Editing a nanobody against a Staphylococcus aureus WYL domain-containing protein

The binder covers a mostly helical surface of this WYL domain-containing protein, where hydrophobic side chains lie among charged ones beside a polar loop.

Target sequence: MHLQELESKFIKKMYIDPLLSTNRIFEKLKMTIKLRVHESIVERLLDFCDYDSFRQENNRYYVVDFPFIDNSYYFGLILSFGDKCEVIEPTEIRNKMKQTIKKMADNYK

Starting nanobody: QVQLQESGGGLVQAGGSLRLSCAASGNILGIGIMGWYRQAPGKEREFVAAINTVGNTEYADSVKGRFTISRDNAKNTVYLQMNSLKPEDTAVYYCASDLPYYWGQGTQVTVSS

Structure prediction before any mutation:
């Protein structure tokens, strides 16, 4: 296997990453969700949305309009912020988070 | 793990209608955007329709106005209402979720002239 062929496959894999995807279907079904986030994770969220998307709620928390694709990758990202991030709306996404967290908690009883 | 169970395929005359169903079960995080793809003999699998959890939809140009995708979130089920069927709609129809991870087994739709 030639080195150039390996590099091409590696680069192709990188550009197909769901977070960086240019898939037209995903882009057309992308939605905006409202998050309540602790100040400690704001810098991490700036990789995904502009500072103008944030509204300061109080000294410690912001509300942010967050670009979201309703799939396991984006839910995994939200879950990675732990208790520093809460999905506020839409109700459908908030309810999926509630159900998932309940089931996760049951694993640790 | 998500399991997808399709139903509703069959043989129908041109101009007729069929309604496909896909019931999803398992990890709810893998039951988000759901859709239908189809593959005719000798052709690549192609997009038909998709719907997100809040009801936004997208259709291939070839089916707009004839096919309607809908979902029942309480049942984790999506539907494809196919009206004004044409012979060129003949294909195996696959339900998909959390792409590229989950595909159904496929259901045959045959539209006779």
């Amino acid at each position: 296997m030639h080195l150039q062929e390996l590099e091409s496959k590696f680069i192709k894999k990188m550009y197909i990453d769901p977070l960086l995807s240019t898939n037209r279907i995903f882009e057309k079904l992308k939605m905006t969700i409202k998050l309540r986030v602790h100040e400690s994770i704001v810098e991490r969220l700036l990789d995904f949305c502009d500072y103008d998307s944030f509204r300061q709620e109080n000294n410690r928390y912001y509300v942010v309009d967050f670009p979201f694709i309703d799939n396991s990758y984006y839910f995994g990202l939200i879950l990675s912020f732990g208790d520093k991030c809460e999905v506020i709306e839409p109700t459908e996404i908030r309810n999926k988070m509630k159900q998932t967290i309940k089931k996760m908690a049951d694993n640790y009883k | 793990q998500v399991q997808l169970q399709e139903s509703g395929g069959g043989l129908v005359q041109a101009g007729g209608s069929l309604r496909l169903s896909c019931a999803a079960s398992g990890n709810i995080l893998g039951i988000g955007i759901m859709g239908w793809y189809r593959q005719a003999p000798g052709k690549e699998r192609e997009f038909v329709a998709a719907i997100n959890t809040v009801g936004n939809t997208e259709y291939a140009d070839s089916v707009k106005g004839r096919f309607t995708i809908s979902r029942d979130n309480a049942k984790n089920t999506v539907y494809l209402q196919m009206n004004s069927l044409k012979p060129e709609d003949t294909a195996v129809y696959y339900c998909a979720s959390d792409l590229p991870y989950y595909w159904g087994q496929g259901t045959q739709v045959t539209v006779s002239s």

The structures and outcomes described here are all computed, not measured. Residues are numbered sequentially along each chain, without an antibody numbering scheme. Each variant is compared with the incumbent, the best design so far, which changes only when a variant beats it.

The V54I variant, built from the starting design, is predicted to bind neither more strongly nor more weakly. In CDR2, isoleucine rests against target Met31, Pro90 and Glu92 just as valine does, so its extra carbon seems to add little.

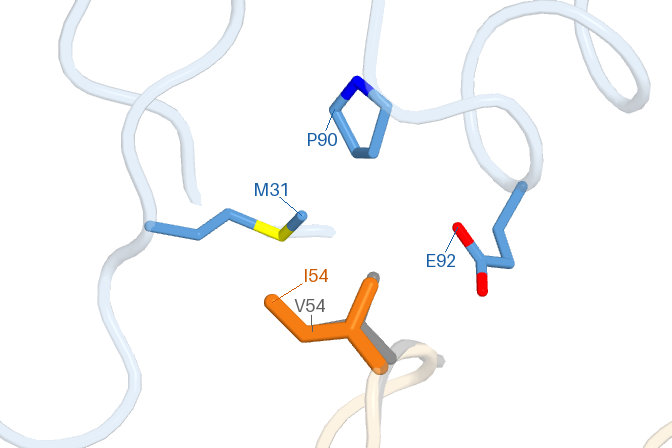
V54I beside target Met31, Pro90 and Glu92, with the old side chain gray, the new one orange and target residues blue. Dashes in these pictures mark polar contacts in a single prediction; the text counts only contacts that most of the models share.

I28S+G30S+T53S+Y59L is a predicted gain for binding and becomes the incumbent. In CDR1, Ser28 gives up isoleucine's packing against target Lys96 and Gln99, while Ser30 brushes target Ser72. Binder Ser53 keeps a hydrogen bond to target Asp70 but leaves Glu92, and position 59 stays off the interface. These contacts do not explain the gain, and no single edit can take the credit.

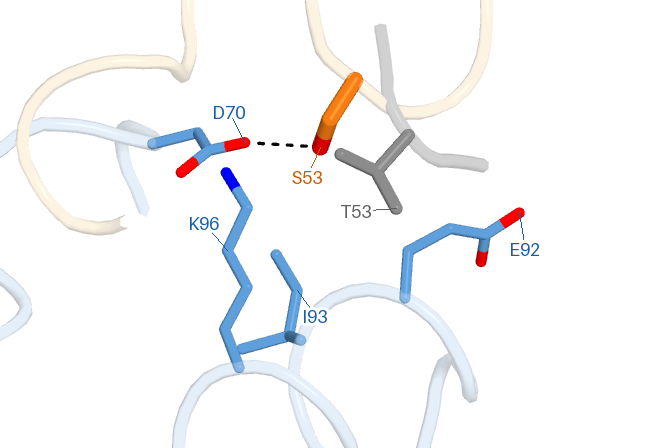
T53S with target Asp70, Glu92, Ile93 and Lys96.

Variant L29W+I31Q+N52L+N56V is modelled as sharply affinity-lowering. It cannot be placed reliably on the target, so its contacts are unknown. The incumbent's Leu29 nestles against target Phe75 and Thr100, and its Asn52 bonds to the backbone of target Leu29. Tryptophan may be too bulky, and leucine cannot make that side-chain bond, but the cause is not isolated.

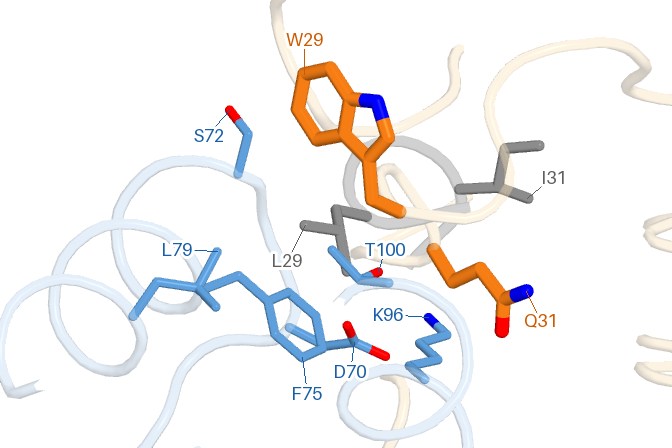
L29W and I31Q laid onto the incumbent's pose, near target Ser72, Phe75, Lys96 and Thr100.

The S28T+D98N+L99F+P100S variant is predicted to be a much weaker binder. In CDR3, Asp98 hydrogen-bonds to both the side chain and backbone of target Ser72, whereas Asn98 makes neither bond. Phe99 moves against target Asp70, Asn71 and Ser72, the binder shifts, and its Leu29 leaves target Phe75. Losing the aspartate's bonds is a plausible cause, though the edits cannot be separated.

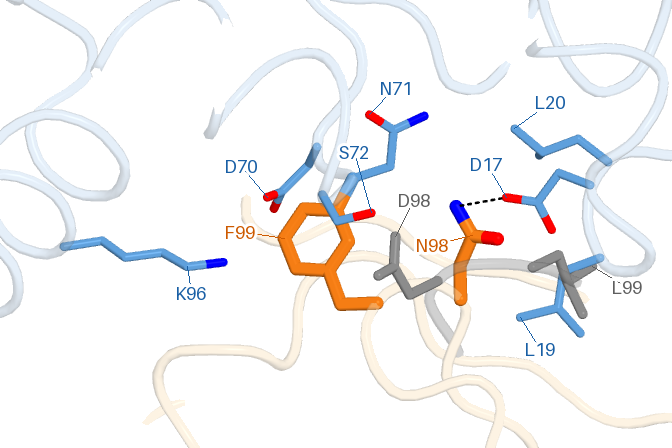
D98N and L99F near target Asp17, Asp70, Asn71 and Ser72.

V54R comes out as a loss for predicted binding. Arginine keeps contact with target Met31 but loses Pro90 and Glu92, forming no salt bridge with the glutamate. The backbone bond from binder Ile31 to target Lys96 also disappears. This spot appears to suit a compact hydrophobic side chain better than a long, charged one.

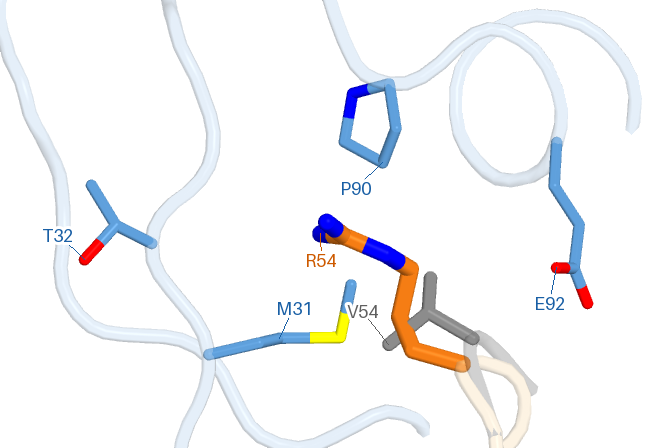
V54R with target Met31, Pro90 and Glu92.

Variant N52D is expected to roughly preserve affinity. Aspartate lacks asparagine's amide donor, and the bond to the backbone of target Leu29 gives way to contact with Met31 and Asp70. New bonds from binder Ser53 to target Asp70 and Lys96 may compensate.

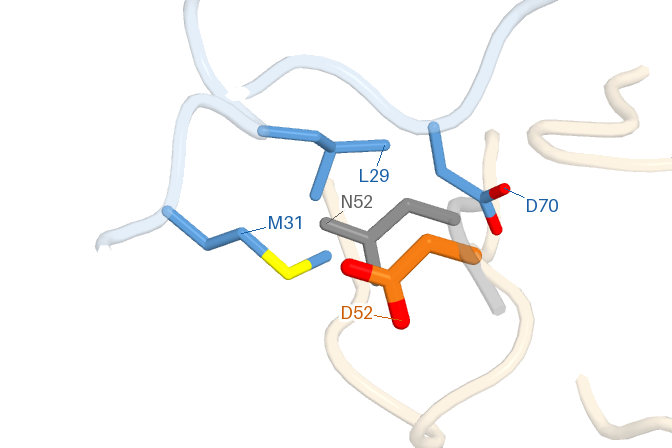
N52D among target Leu29, Met31 and Asp70.

The S28G variant is the weaker binder in the prediction. Ser28 only grazes target Lys96 and Thr100, yet with glycine the binder shifts. Its Leu29 loses target Thr100 and a backbone bond to Ser72, and its Ile31 loses the bond to target Lys96. Glycine's flexibility may unsettle CDR1, showing how a lightly touching residue can still matter.

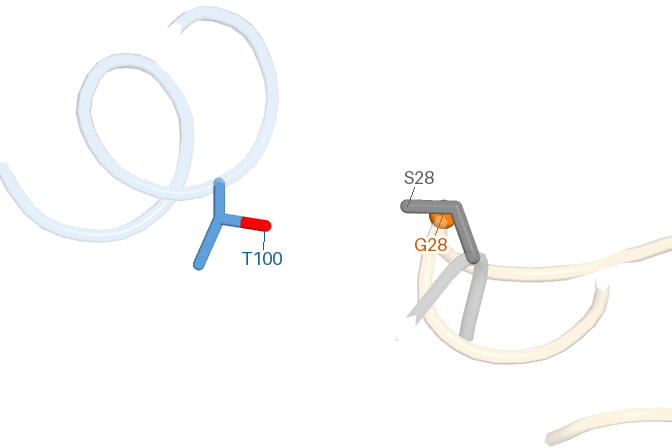
S28G near target Thr100.

S28L+L29V+I51L+E58W is a computed loss for binding. Leu28 lies against target Lys96 and Gln99, and Trp58 adds a bond to the backbone of target Lys28. However, the shorter Val29 touches target Ser72 and Phe75 without reaching Thr100, the pose moves, and binder Asn52 loses its bond to target Leu29. The added contacts apparently fail to offset the disruption.

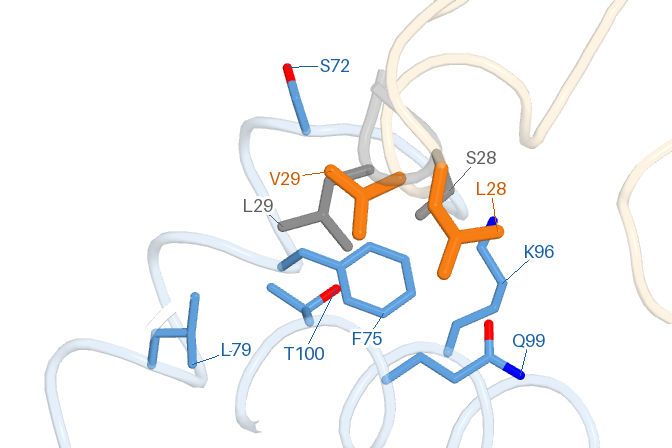
L29V and S28L with target Ser72, Phe75, Lys96, Gln99 and Thr100.

Variant S53T is modelled as affinity-preserving. The restored threonine keeps the bond to target Asp70, adds another through its backbone, and reaches Glu92 and Ile93. Meanwhile, binder Leu29 loses its backbone bond to target Ser72. The tie suggests that T53S contributed little to the earlier gain.

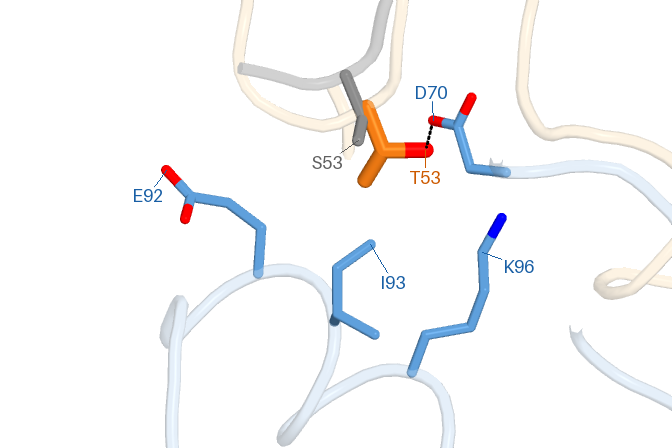
S53T with target Asp70, Glu92 and Ile93.

The S53D variant is predicted to bind about as well as the incumbent. Aspartate forms a salt bridge with target Lys96 but also brings its negative charge close to target Asp70. Attraction and repulsion may roughly cancel.

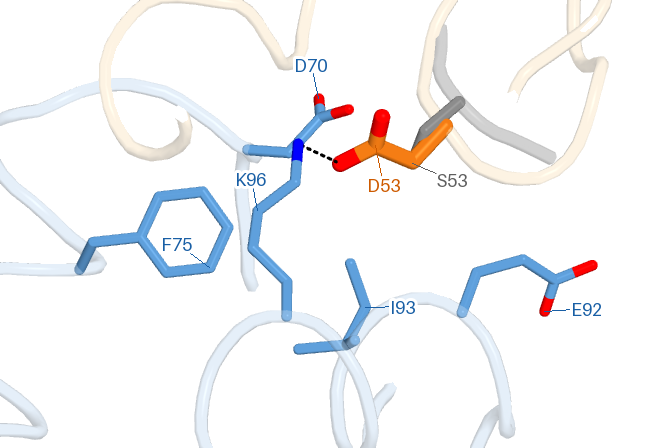
S53D with target Asp70, Ile93 and Lys96.

N56S makes little difference to predicted binding. Asparagine and serine both just skim target Leu29, so this CDR2 position seems to have little to lose from the exchange.

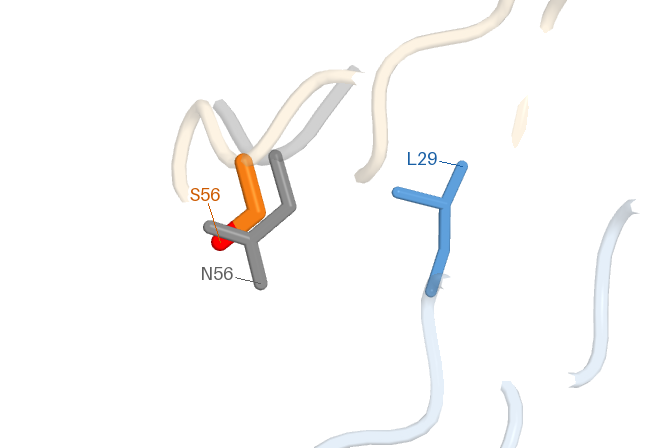
N56S near target Leu29.

Variant L29I+S30T+I31V+S53G lowers the computed affinity. Ile29 retains target Phe75 but loses Thr100 and the backbone bond to Ser72, and Val31 no longer bonds to target Lys96. Thr30 stays peripheral, while Gly53 holds target Asp70 through its backbone alone. The CDR1 edits all branch close to the backbone and may distort the loop, though none is tested separately.

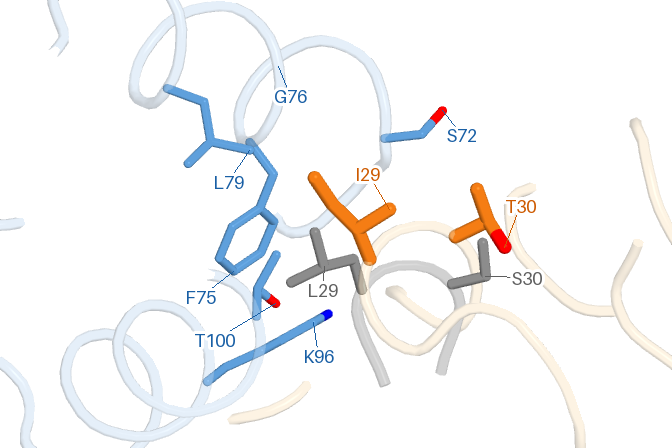
L29I and S30T near target Ser72, Phe75, Lys96 and Thr100.

The L29N variant is predicted to be the weaker binder. Asparagine abandons target Phe75, Thr100 and Ser72, and instead hydrogen-bonds to Lys103. This single edit suggests that a polar contact is a poor replacement for leucine's hydrophobic fit.

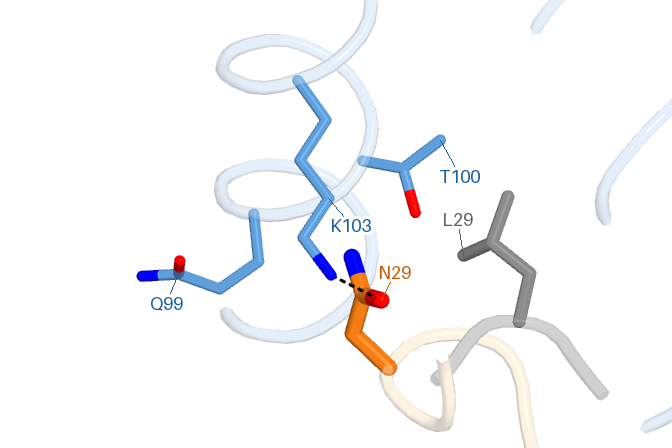
L29N near target Gln99, Thr100 and Lys103, with the old binder laid onto the new pose.

G32T+A50P+I51L+S53V is a large loss for modelled binding. Where glycine made only slight contact, Thr32 presses against target Asp70, Asn71 and Phe75. Pro50 meets target Leu29 as binder Glu58 leaves it, Leu51 makes no lasting contact, and Val53 lies against target Asp70 and Glu92. Crowding at position 32 or a proline-strained backbone could be responsible, but the blame cannot be assigned.

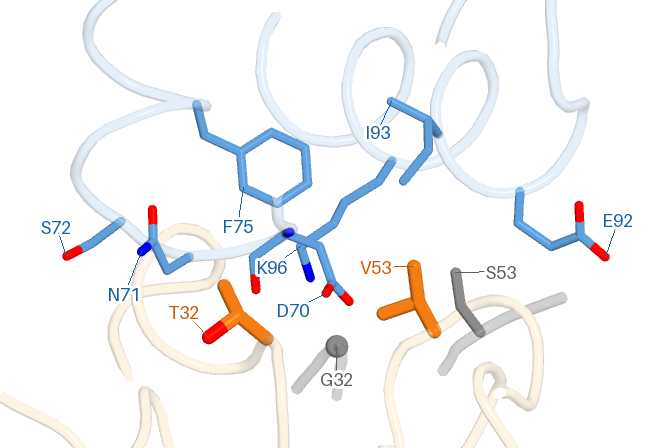
S53V and G32T with target Asp70, Asn71, Phe75 and Glu92.

Variant T57M leaves the expected affinity about the same. Like threonine, methionine only brushes target Leu29, so the longer side chain appears to find nothing useful to fill.

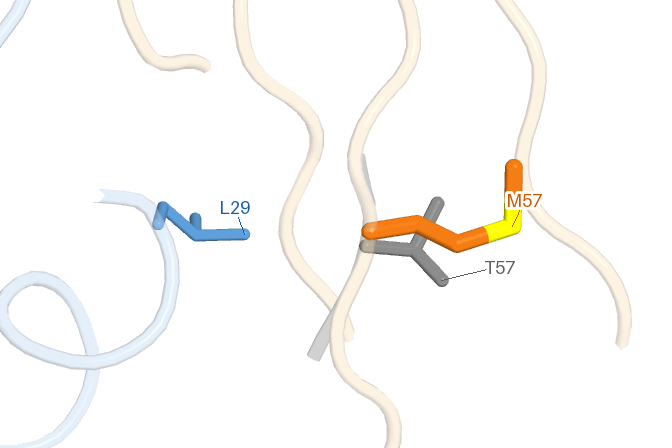
T57M near target Leu29.

The S53V variant is predicted to be the stronger binder and becomes the incumbent. Valine trades serine's side-chain bond to target Asp70 for a backbone bond, and fits against Asp70 and Glu92. Binder Ser28 gains bonds to target Lys96 and binder Ile33 gains one to target Asp70, although binder Leu29 loses its bond to target Ser72. Since the similarly shaped threonine only tied, a fully nonpolar side chain may help here, perhaps by avoiding the cost of stripping water from a hydroxyl. The result also points to the other edits as the trouble in G32T+A50P+I51L+S53V.

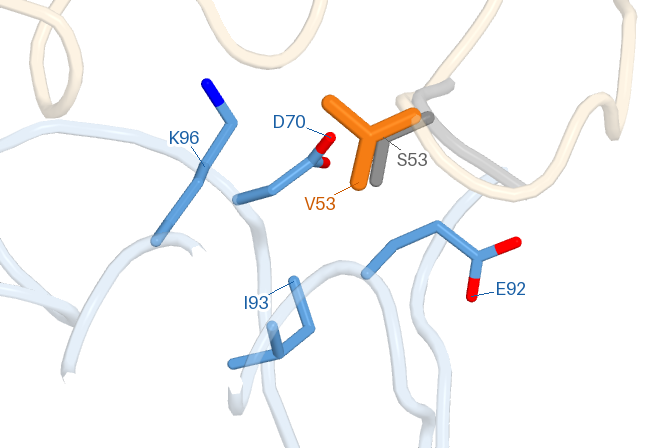
S53V with target Asp70, Glu92, Ile93 and Lys96.

S30N is neutral for predicted binding. Asparagine, like serine, has only glancing contact with target Ser72, and its amide finds no steady partner on the target.

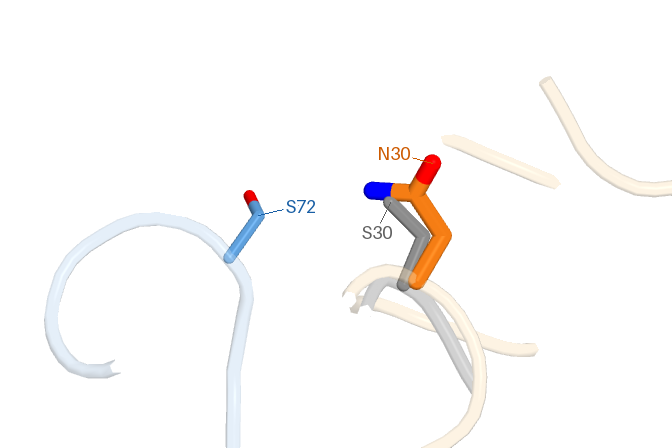
S30N near target Ser72.

Variant I51L is computed to be affinity-preserving. Both isomers sit at the fringe of target Leu29, which suggests that this edit was not the main problem in the earlier combinations containing it.

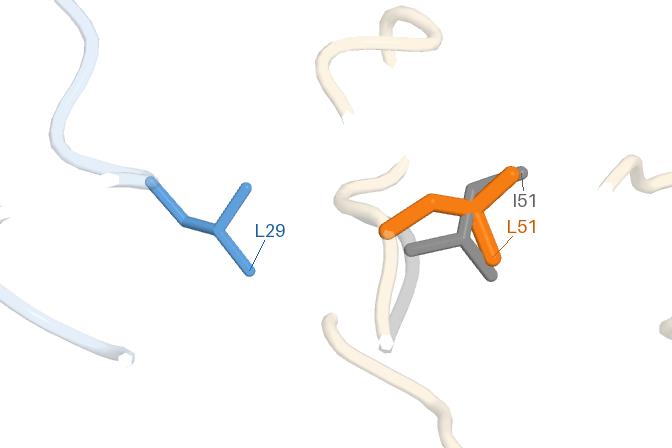
I51L near target Leu29.

The best design overall carries I28S+G30S+T53V+Y59L relative to the start. It is predicted to bind better than the starting nanobody, and its interface is modelled with confidence.

Final nanobody: QVQLQESGGGLVQAGGSLRLSCAASGNSLSIGIMGWYRQAPGKEREFVAAINVVGNTELADSVKGRFTISRDNAKNTVYLQMNSLKPEDTAVYYCASDLPYYWGQGTQVTVSS

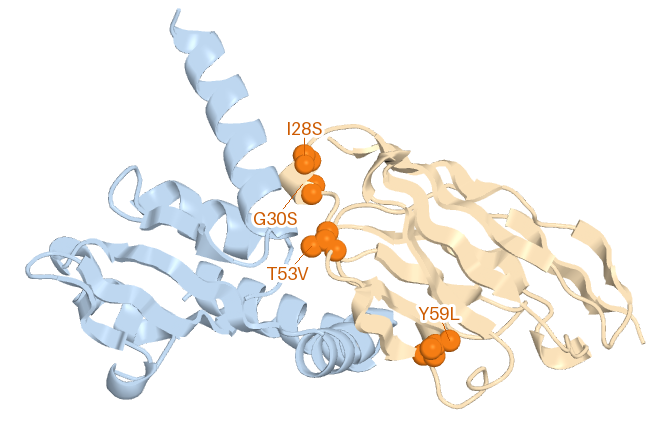
The final complex, with the target pale blue, the binder pale orange and side chains that differ from the start shown as orange spheres.

Against this target, the predictions favor well-fitted hydrophobic side chains supported by hydrogen bonds. In CDR1, they favor leucine at binder position 29, against target Phe75 and Thr100; its backbone bond to Ser72 appears dispensable. Target Lys96 is held by binder Ser28 and the backbone of Ile31, while binder Ile33 bonds to target Asp70 and contacts Phe26 and Leu29.

In CDR2, the preference is for valine at 53, beside target Asp70 and Glu92, and valine or isoleucine at 54, against target Met31 and Pro90. Position 52 accepts asparagine or aspartate. Binder Asp98 supplies hydrogen bonds to target Ser72, and binder Phe47 and Glu58 cover target Ile25, Lys28 and Leu29, though these three binder residues are never changed alone. Positions 30, 51, 56 and 57 tolerate the single edits tried but gain nothing from them.

The predictions argue against glycine at binder position 28, asparagine at 29 and arginine at 54. With less certainty, because the edits come in groups, they also discourage other replacements for Leu29, enlarging Gly32, proline at 50 and giving up Asp98.